Swapping residues in a minibinder against an Azospirillum response regulatory domain

The target is a response regulatory domain-containing protein from Azospirillum, or possibly one domain of it.

Target sequence: MINSQHFRILIVEDDALVQLALAETCEAVGYSVTCTHNGHDGLRAFAAAPFDVVVTDLNMPECDGRRMIRELRDKWPRLPIVVVTADPPVGGVRDLKGDAPGVTVLLHKPMHANALLMALRAIFETKDIP

Starting minibinder: MARRRRRRRRKKLSKEEAKEVAKEMEEVMKEIEENPDLPIKEALRMLANILTAAQGNPELFEKLRKVLYEKYPKFKEEVEKKEKEIEEKQ

Co-folded model of the target and the binder:
Amino acid sequence: MINSQHFRILIVEDDALVQLALAETCEAVGYSVTCTHNGHDGLRAFAAAPFDVVVTDLNMPECDGRRMIRELRDKWPRLPIVVVTADPPVGGVRDLKGDAPGVTVLLHKPMHANALLMALRAIFETKDIP
Amino acid sequence: MARRRRRRRRKKLSKEEAKEVAKEMEEVMKEIEENPDLPIKEALRMLANILTAAQGNPELFEKLRKVLYEKYPKFKEEVEKKEKEIEEKQ
């Protein structure tokens, strides 16, 4: 078990069942999870409270994941973002990251939850190193 | 006039991807069904691996949802309450 630090994860996911499953997976290893169902609510949640990482799909119904990512990059350029998608951009992670210094991780669907957990661990272990 | 939700389409899985997801899904669903005392939180952990993939195929996703709701009726109520809360925010 990594350290008792309680990292805060914002999950942007439009399906209630998927939200609950992903939240349970992350909470089981000690993370604190907030879920929103669209990018607009995700941006509002992030403005209201700090988060250590955002996990989002690009192609959610009623949600412009790409617009949300651009706004997050503009306001919080160092924020790590994990993108889970079946339809990756042609330029790969570079198209999503642009010039921002924050970590961007692209996970392809179909995705095992272990891949998400490994990505989160890698992000947070870098932050833990003095 | 009836209010209809306009949704962006999710990218569909390829036929090969859908077969692989369906196979893994059947294995997990069998484990869930064969364990009468399995808590919902454990079932959700077992399913998280394939839930995001199954979203690319509505028939597979609906099959999974039905198995969960049949075994865990209180969880069904929780999901439906959350769905209603999401809808009311729109």

Every structure and every effect on binding described here comes from computation, not from an experiment.

1. How is R7Y expected to bind compared with the starting design? Probably about as well. Binder position 7 lies in a loop, and neither the arginine nor the tyrosine keeps a steady contact with the target, which may be why trading a charge for a ring matters so little. The starting design remains the current lead.

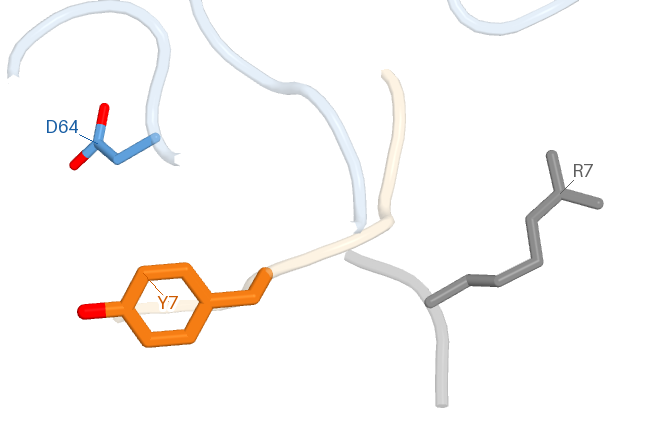
R7Y near target D64, with the old binder overlaid on the new pose, the old side chain in gray, the new one in orange and the target residue in blue. Throughout, dashed lines are the polar contacts of just the one model drawn; the text follows the consensus of the predictions, so the two can differ.

2. Does E24Q+K41R+L44V+R45Q compromise recognition of the target? Yes, predicted recognition suffers. In helix 1, binder position 24 loses its hydrogen bond to target H112. In helix 2, R41 only grazes target E24, while Q45 replaces a salt bridge to that glutamate with a hydrogen bond and leaves target A28. Binder V44 keeps the leucine's partners. Weaker polar pairing is a plausible cause, though no single swap can be blamed, and all are dropped.

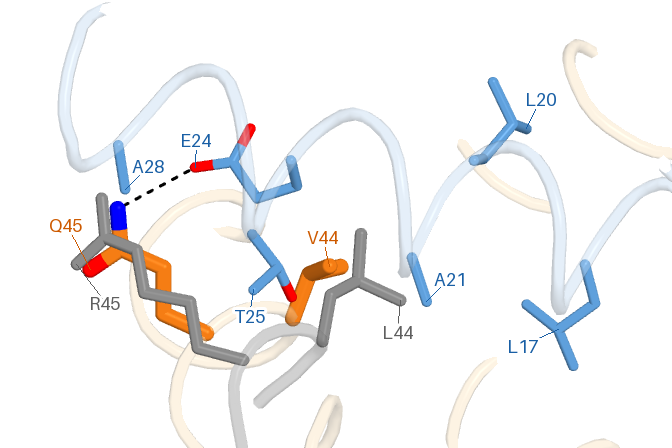
L44V and R45Q beside target L17, L20, A21, E24, T25 and A28.

3. Is the Q55M mutant an upgrade or a downgrade for binding? A predicted downgrade. From helix 2, binder Q55 hydrogen-bonds to target E13 and K109 and rests against V18. Methionine touches target V18 and K109 but makes neither bond. This charged spot seems to prefer an amide, which can both donate and accept hydrogen bonds, so the glutamine stays.

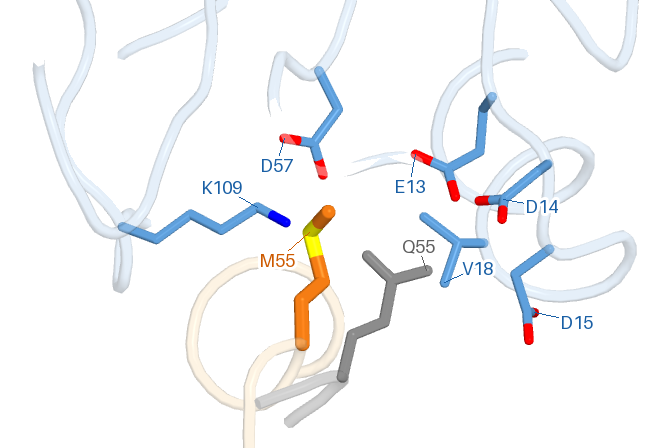
Q55M among target E13, D15, V18 and K109.

4. What's the binding verdict on K89S? Favorable: binding is predicted to strengthen. Lysine and serine at this helix 4 position both merely brush target D41, so the contacts do not explain the gain. The mutant becomes the current lead, and K89S is carried forward.

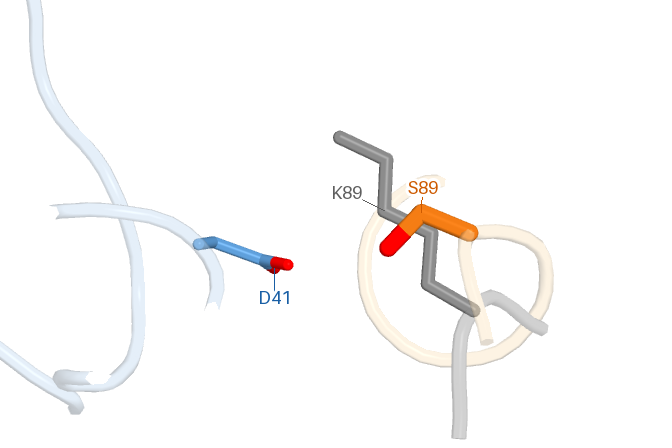
K89S beside target D41.

5. If A48M+N49Y+G56Q+F61Y were made, would it lose grip on the target? No, its grip is expected to tighten. In helix 2, M48 extends beyond the alanine's partner, target A21, to L22, M111, H112 and A113. Binder Y49 gives up the asparagine's hydrogen bonds to the backbone of target H112 and A113, lying instead along P110, M111 and H112 with a backbone-to-backbone bond to M111. Binder Q56 newly reaches target A86, and in helix 3, Y61 adds a hydrogen bond to target D15 while leaving V18. The pose shifts: binder T52 bonds to the backbone of target M111, and binder R10 and K11 lose salt bridges. Broader nonpolar packing and the new bonds may outweigh those losses, but the credit belongs to the group. All four swaps join K89S in the current lead.

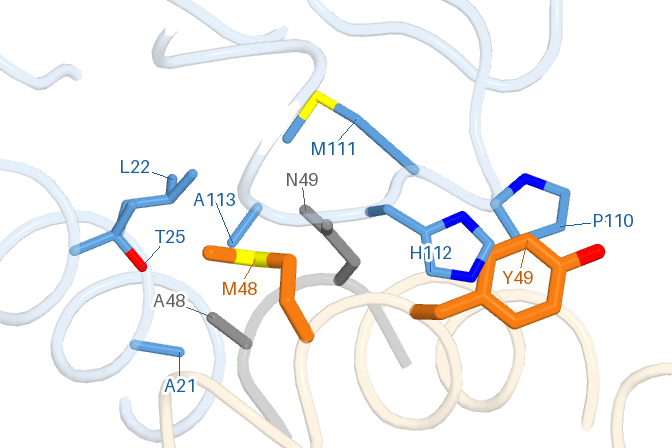
A48M and N49Y with target A21, L22 and P110 through A113.

6. How should T52Y+V79R+I86T+Q90I bind relative to the current lead? Probably less well, by the prediction. In helix 2, Y52 reaches a largely nonpolar patch including target V18, L22 and V84, but loses the threonine's bond to the target M111 backbone. The pose shifts, and binder M48 leaves target M111 and H112. In helix 4, R79 loses target L17, and T86 loses target A16 and H37. The binder's terminal I90 finds no partner. The ring's extra packing apparently cannot repay these losses, and the swaps are discarded.

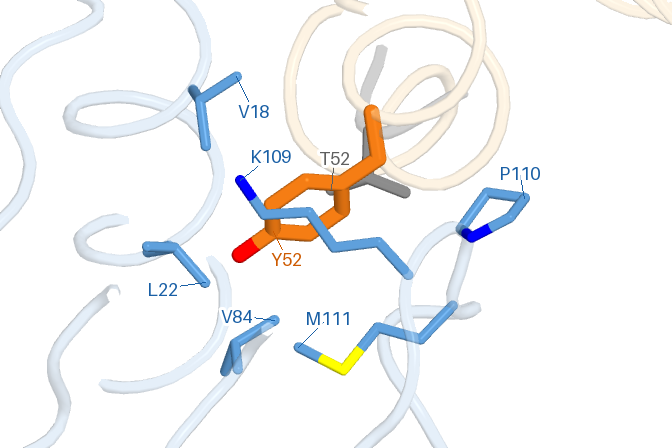
T52Y among target V18, L22, V84, K109, P110 and M111.

7. Does I86F compromise recognition of the target? No, modelled recognition is about the same. In helix 4, phenylalanine keeps the isoleucine's contacts with target A16 and H37, adds D14, and makes a backbone hydrogen bond to H37. Either hydrophobic side chain seems adequate, and the added contacts bring no clear benefit. The current lead keeps I86.

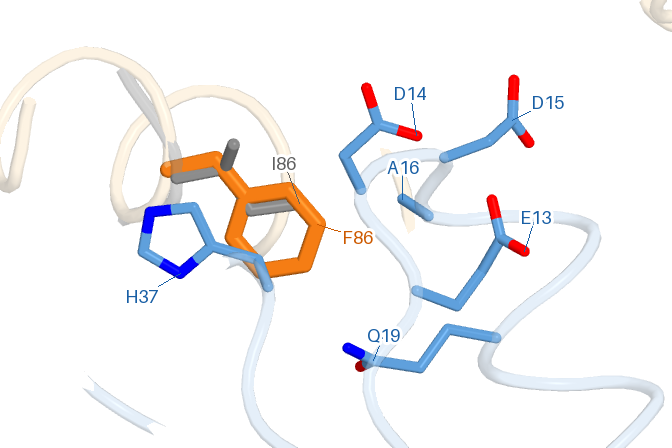
I86F near target D14, A16, Q19 and H37.

8. Is K41S an upgrade or a downgrade for binding? Neither; it is computed to be a sideways move. Serine in helix 2 touches target E24 as the lysine does. The lysine forms no salt bridge there, which may be why its charge is dispensable. The current lead is unchanged.

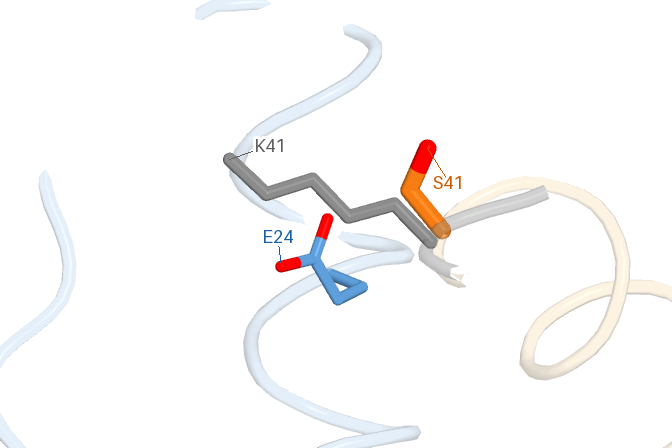
K41S beside target E24.

9. What's the binding verdict on R45S+A53E+Q55W+S89A? Unfavorable: predicted binding is far weaker. In helix 2, S45 no longer reaches target E24, T25 or A28, and E53 sets a charge against the nonpolar ring of target P110. Binder W55 touches target A86 but forfeits the bonds to E13 and K109, while position 89 in helix 4 stays marginal. Given Q55M, those missing bonds probably contribute. None of the swaps is kept.

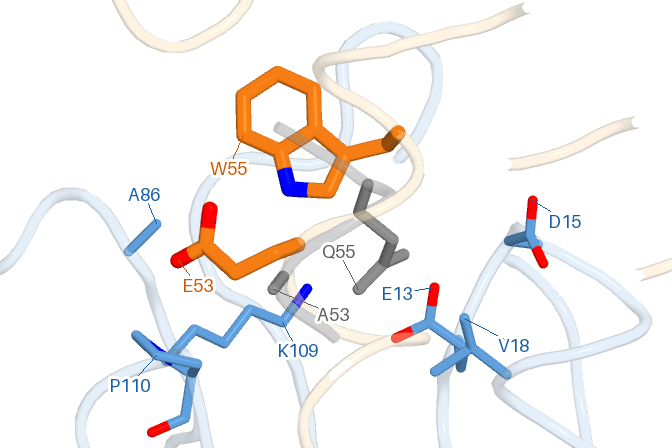
Q55W and A53E with target E13, V18, A86, K109 and P110.

10. Would M48A+Y49N+Y61H+K82V lose grip on the target? Yes, its modelled grip loosens. The helix 2 swaps restore the starting residues, giving up the methionine's broad packing and the backbone bond between binder position 49 and target M111. In helix 3, H61 loses the hydrogen bond to target D15. In helix 4, V82 still meets target A16 and L20 but cannot bond to Q19 through its side chain. The cost may be spread over several sites, and the current lead stands.

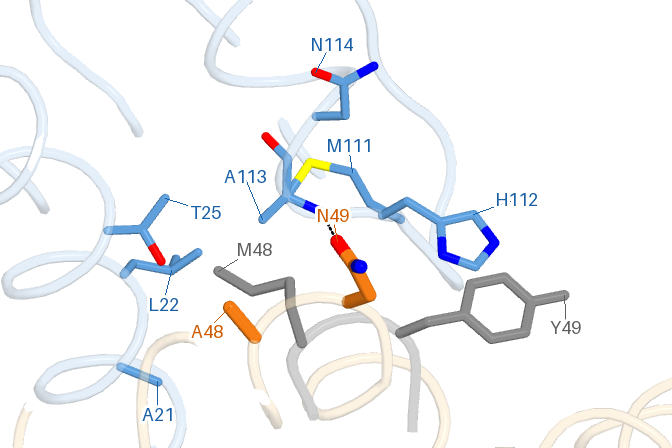
M48A and Y49N near target A21, L22, M111, H112 and A113.

11. What binding outcome is expected for R8K+M48A+L51Y+E78I? It is predicted to be impaired relative to the current lead. In helix 2, A48 retains only target H112, Y51 moves from target L17 to V18 and M111, and the unchanged Y49 loses its backbone bond. Binder position 8, in a loop, stays out of contact, and position 78, in helix 4, still just skims target L20. That makes the helix 2 pair the likelier cause. The mutant is set aside.

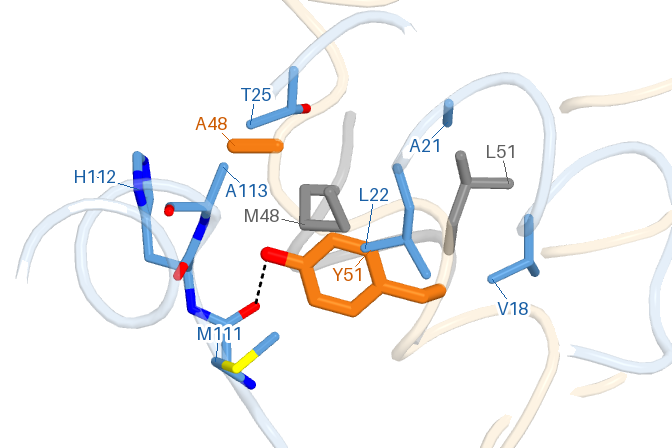
M48A and L51Y with target V18, A21, L22, M111 and H112.

12. Does R6Q+L51F+K82F+I86P compromise recognition of the target? Yes, computed recognition declines. Binder F51 in helix 2 keeps target L17 and adds A21, and the loop swap R6Q removes only a glancing contact with target P61. Helix 4 gives up more: F82 loses target L20 and the bond to Q19, and P86 loses target A16 and H37. Proline also tends to disrupt helices, so a looser helix 4 is a reasonable explanation. These swaps are not retained.

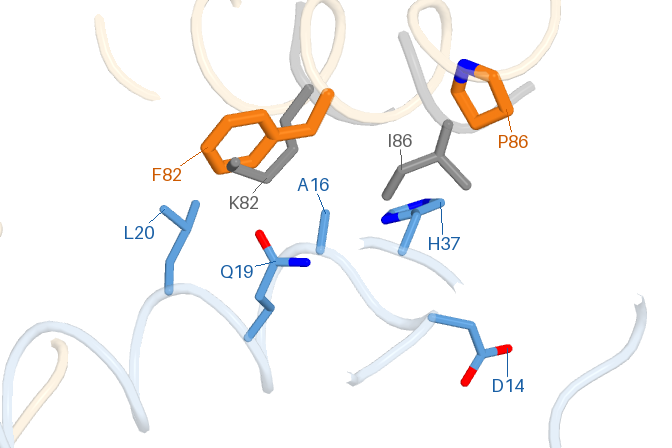
K82F and I86P near target A16, Q19, L20 and H37.

13. Is R8V+Y49T+L51Y+A53V an upgrade or a downgrade for binding? A large predicted downgrade. In helix 2, T49 and V53 lose their hold on the target loop from P110 to H112. Binder Y51 leaves target L17 for V18, L22, V84 and K109, and the pose shifts. Binder loop position 8 has no steady partner either way. The bulky ring may reseat helix 2 at the expense of its loop contacts, though this mutant cannot isolate that effect. The current lead stays.

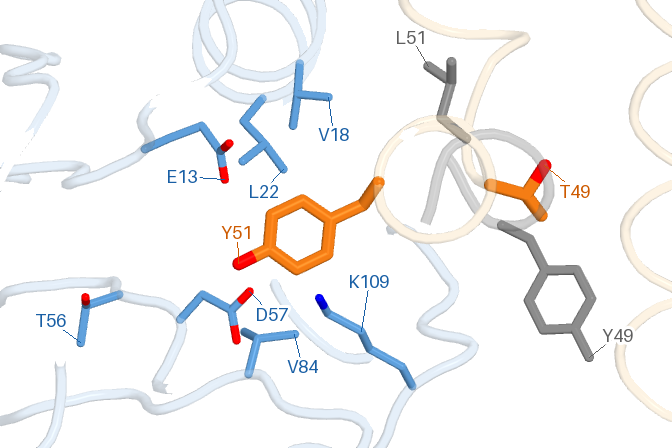
L51Y and Y49T with target E13, V18, L22, V84 and K109.

14. What's the binding verdict on K82R? Indifferent: no real change is predicted. Like lysine, arginine at this helix 4 position lies against target A16 and L20 and hydrogen-bonds to Q19. Both offer a long carbon stem with a hydrogen-bond donor at the tip, which seems to suit the site. The current lead retains K82.

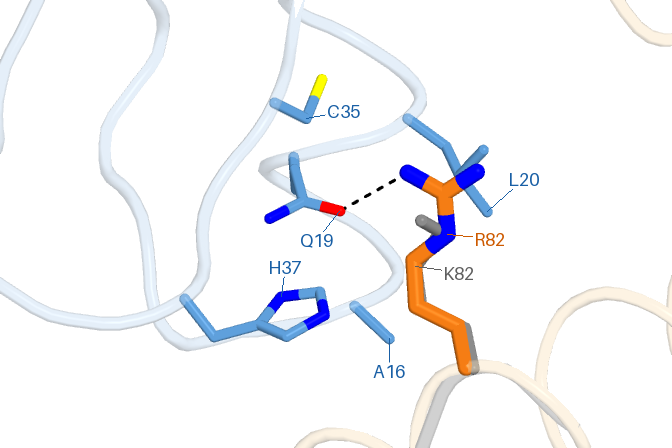
K82R beside target A16, Q19 and L20.

15. If K41E+M48S+Y49N+T52A were made, would it lose grip on the target? Yes, its grip is expected to loosen greatly. All four swaps sit in helix 2. Binder S48 keeps only target A21, binder N49 keeps only target H112, and positions 49 and 52 both lose their bonds to the target M111 backbone. Binder E41 still touches target E24, now with a like charge, and binder Q55 loses its bond to target E13. Stripping so much from the target loop probably drives the decline, and the mutant is dropped.

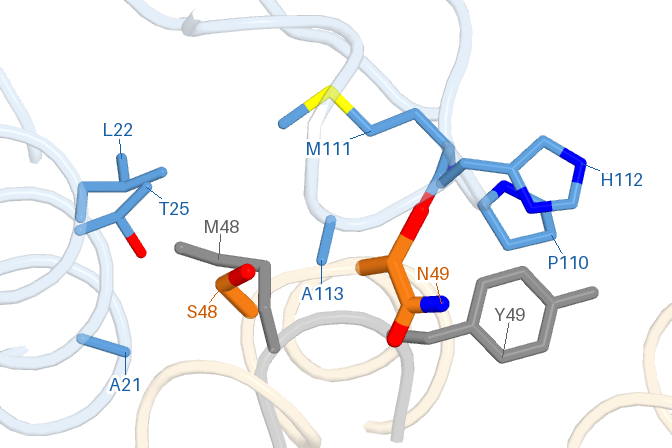
M48S and Y49N with target A21, L22 and P110 through A113.

16. Does M48I hurt or help binding? Neither, according to the prediction. From helix 2, isoleucine covers target A21, L22, M111 and A113, missing only H112 among the methionine's partners. This suggests that the patch needs hydrophobic bulk more than methionine in particular. M48 stays in the current lead.

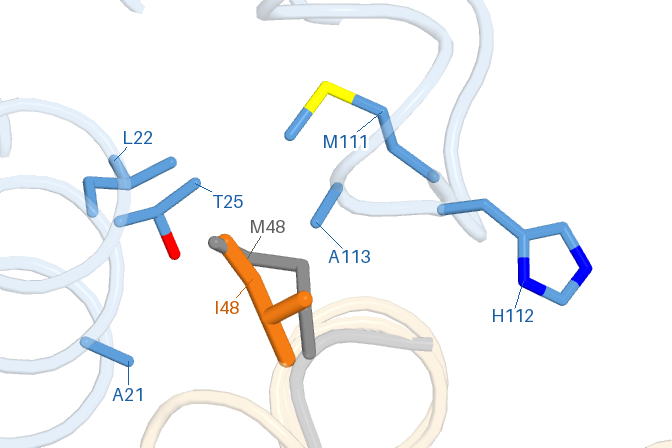
M48I among target A21, L22, M111, H112 and A113.

17. How is L13W+L51Y+A53G+K82A expected to compare with the current lead? Its predicted binding is severely impaired. In helix 4, A82 loses target L20 and the bond to Q19, and hardly reaches A16. In helix 2, G53 nearly lets go of target P110, although Y51 keeps target L17 and adds A21. Binder loop position 13 remains peripheral. The two shortened side chains are plausible causes, perhaps compounded by glycine's tendency to destabilize a helix. Nothing is carried forward.

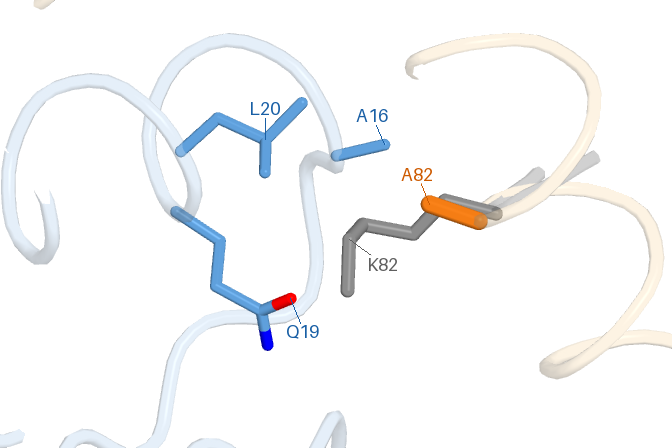
K82A near target A16, Q19 and L20.

18. Does L13Q compromise recognition of the target? No, predicted recognition is essentially unaffected. The leucine in this binder loop only grazes target P110, and glutamine makes no lasting contact, so there seems to be little to lose. The current lead keeps L13.

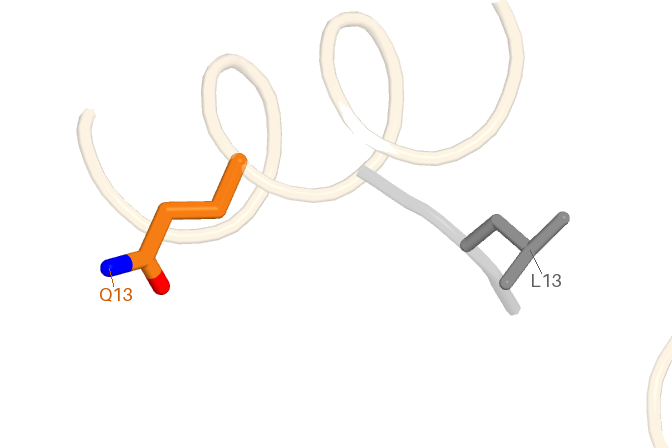
L13Q with the old binder overlaid on the new pose and no target residue near enough to draw.

19. Is M48S+Q55Y+Q56N+I86W an upgrade or a downgrade for binding? A steep downgrade in the model. In helix 2, S48 touches only target A113, bonding to its backbone, and N56 slips back from target A86. Binder Y55 lies against target D15, V18 and K109 without the glutamine's hydrogen bonds. In helix 4, W86 adds target D15 and Q19, apparently too little to offset losses at binder positions 48 and 55 that echo earlier mutants. The swaps are discarded.

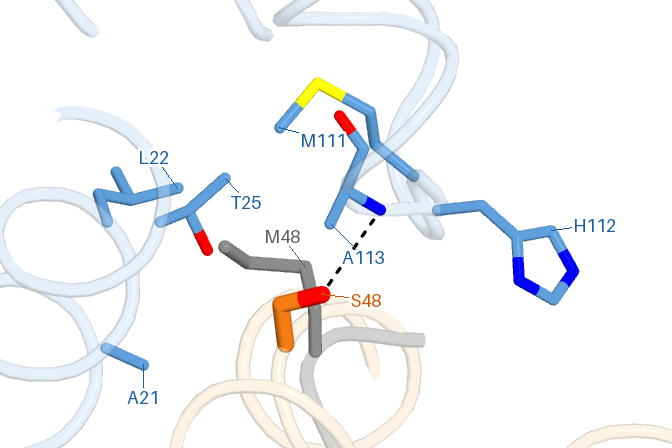
M48S near target A21, L22, M111, H112 and A113.

The best design overall is mutant 5, which carries A48M+N49Y+G56Q+F61Y+K89S. It is predicted to bind far better than the starting design, and its interface is modelled with confidence.

Final sequence: MARRRRRRRRKKLSKEEAKEVAKEMEEVMKEIEENPDLPIKEALRMLMYILTAAQQNPELYEKLRKVLYEKYPKFKEEVEKKEKEIEESQ

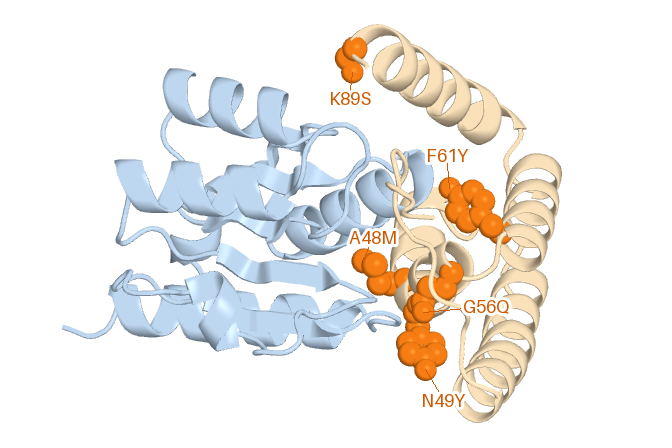
The whole final complex, with the target in pale blue, the binder in pale orange and the side chains that differ from the start as orange spheres.

What does this target want from a binder? The predictions favor a helix 2 that bridges the target helix around A21 and the target loop from K109 to H112. Binder position 48 suits a sizeable hydrophobic residue, methionine or isoleucine. Position 55 favors glutamine, bonded to target E13 and K109, a preference backed by a single swap. Binder Y49 and T52 bond to the target M111 backbone, A53 fits against target P110, Q56 meets target A86, and Y61 in helix 3 bonds to target D15, though the evidence for these comes only from combined swaps.

Around target A16, L17 and L20, the favored design supplies nonpolar surface through binder L44, L51, F75 and V79. Position 82 takes lysine or arginine, either of which also bonds to target Q19, and position 86 takes isoleucine or phenylalanine. Binder positions 7, 13 and 41 tolerate the single swaps tried, and serine is preferred over lysine at 89 for no evident structural reason.

The predictions argue against trading the hydrogen bonds of binder Q55 for hydrophobic bulk. Less directly, they disfavor small residues at 48, aromatic rings at 51 or 52, and side chains at 82 that cannot bond to target Q19. Extra contacts alone are a poor guide to predicted binding, especially when they come at the cost of existing hydrogen bonds or packing along the target loop.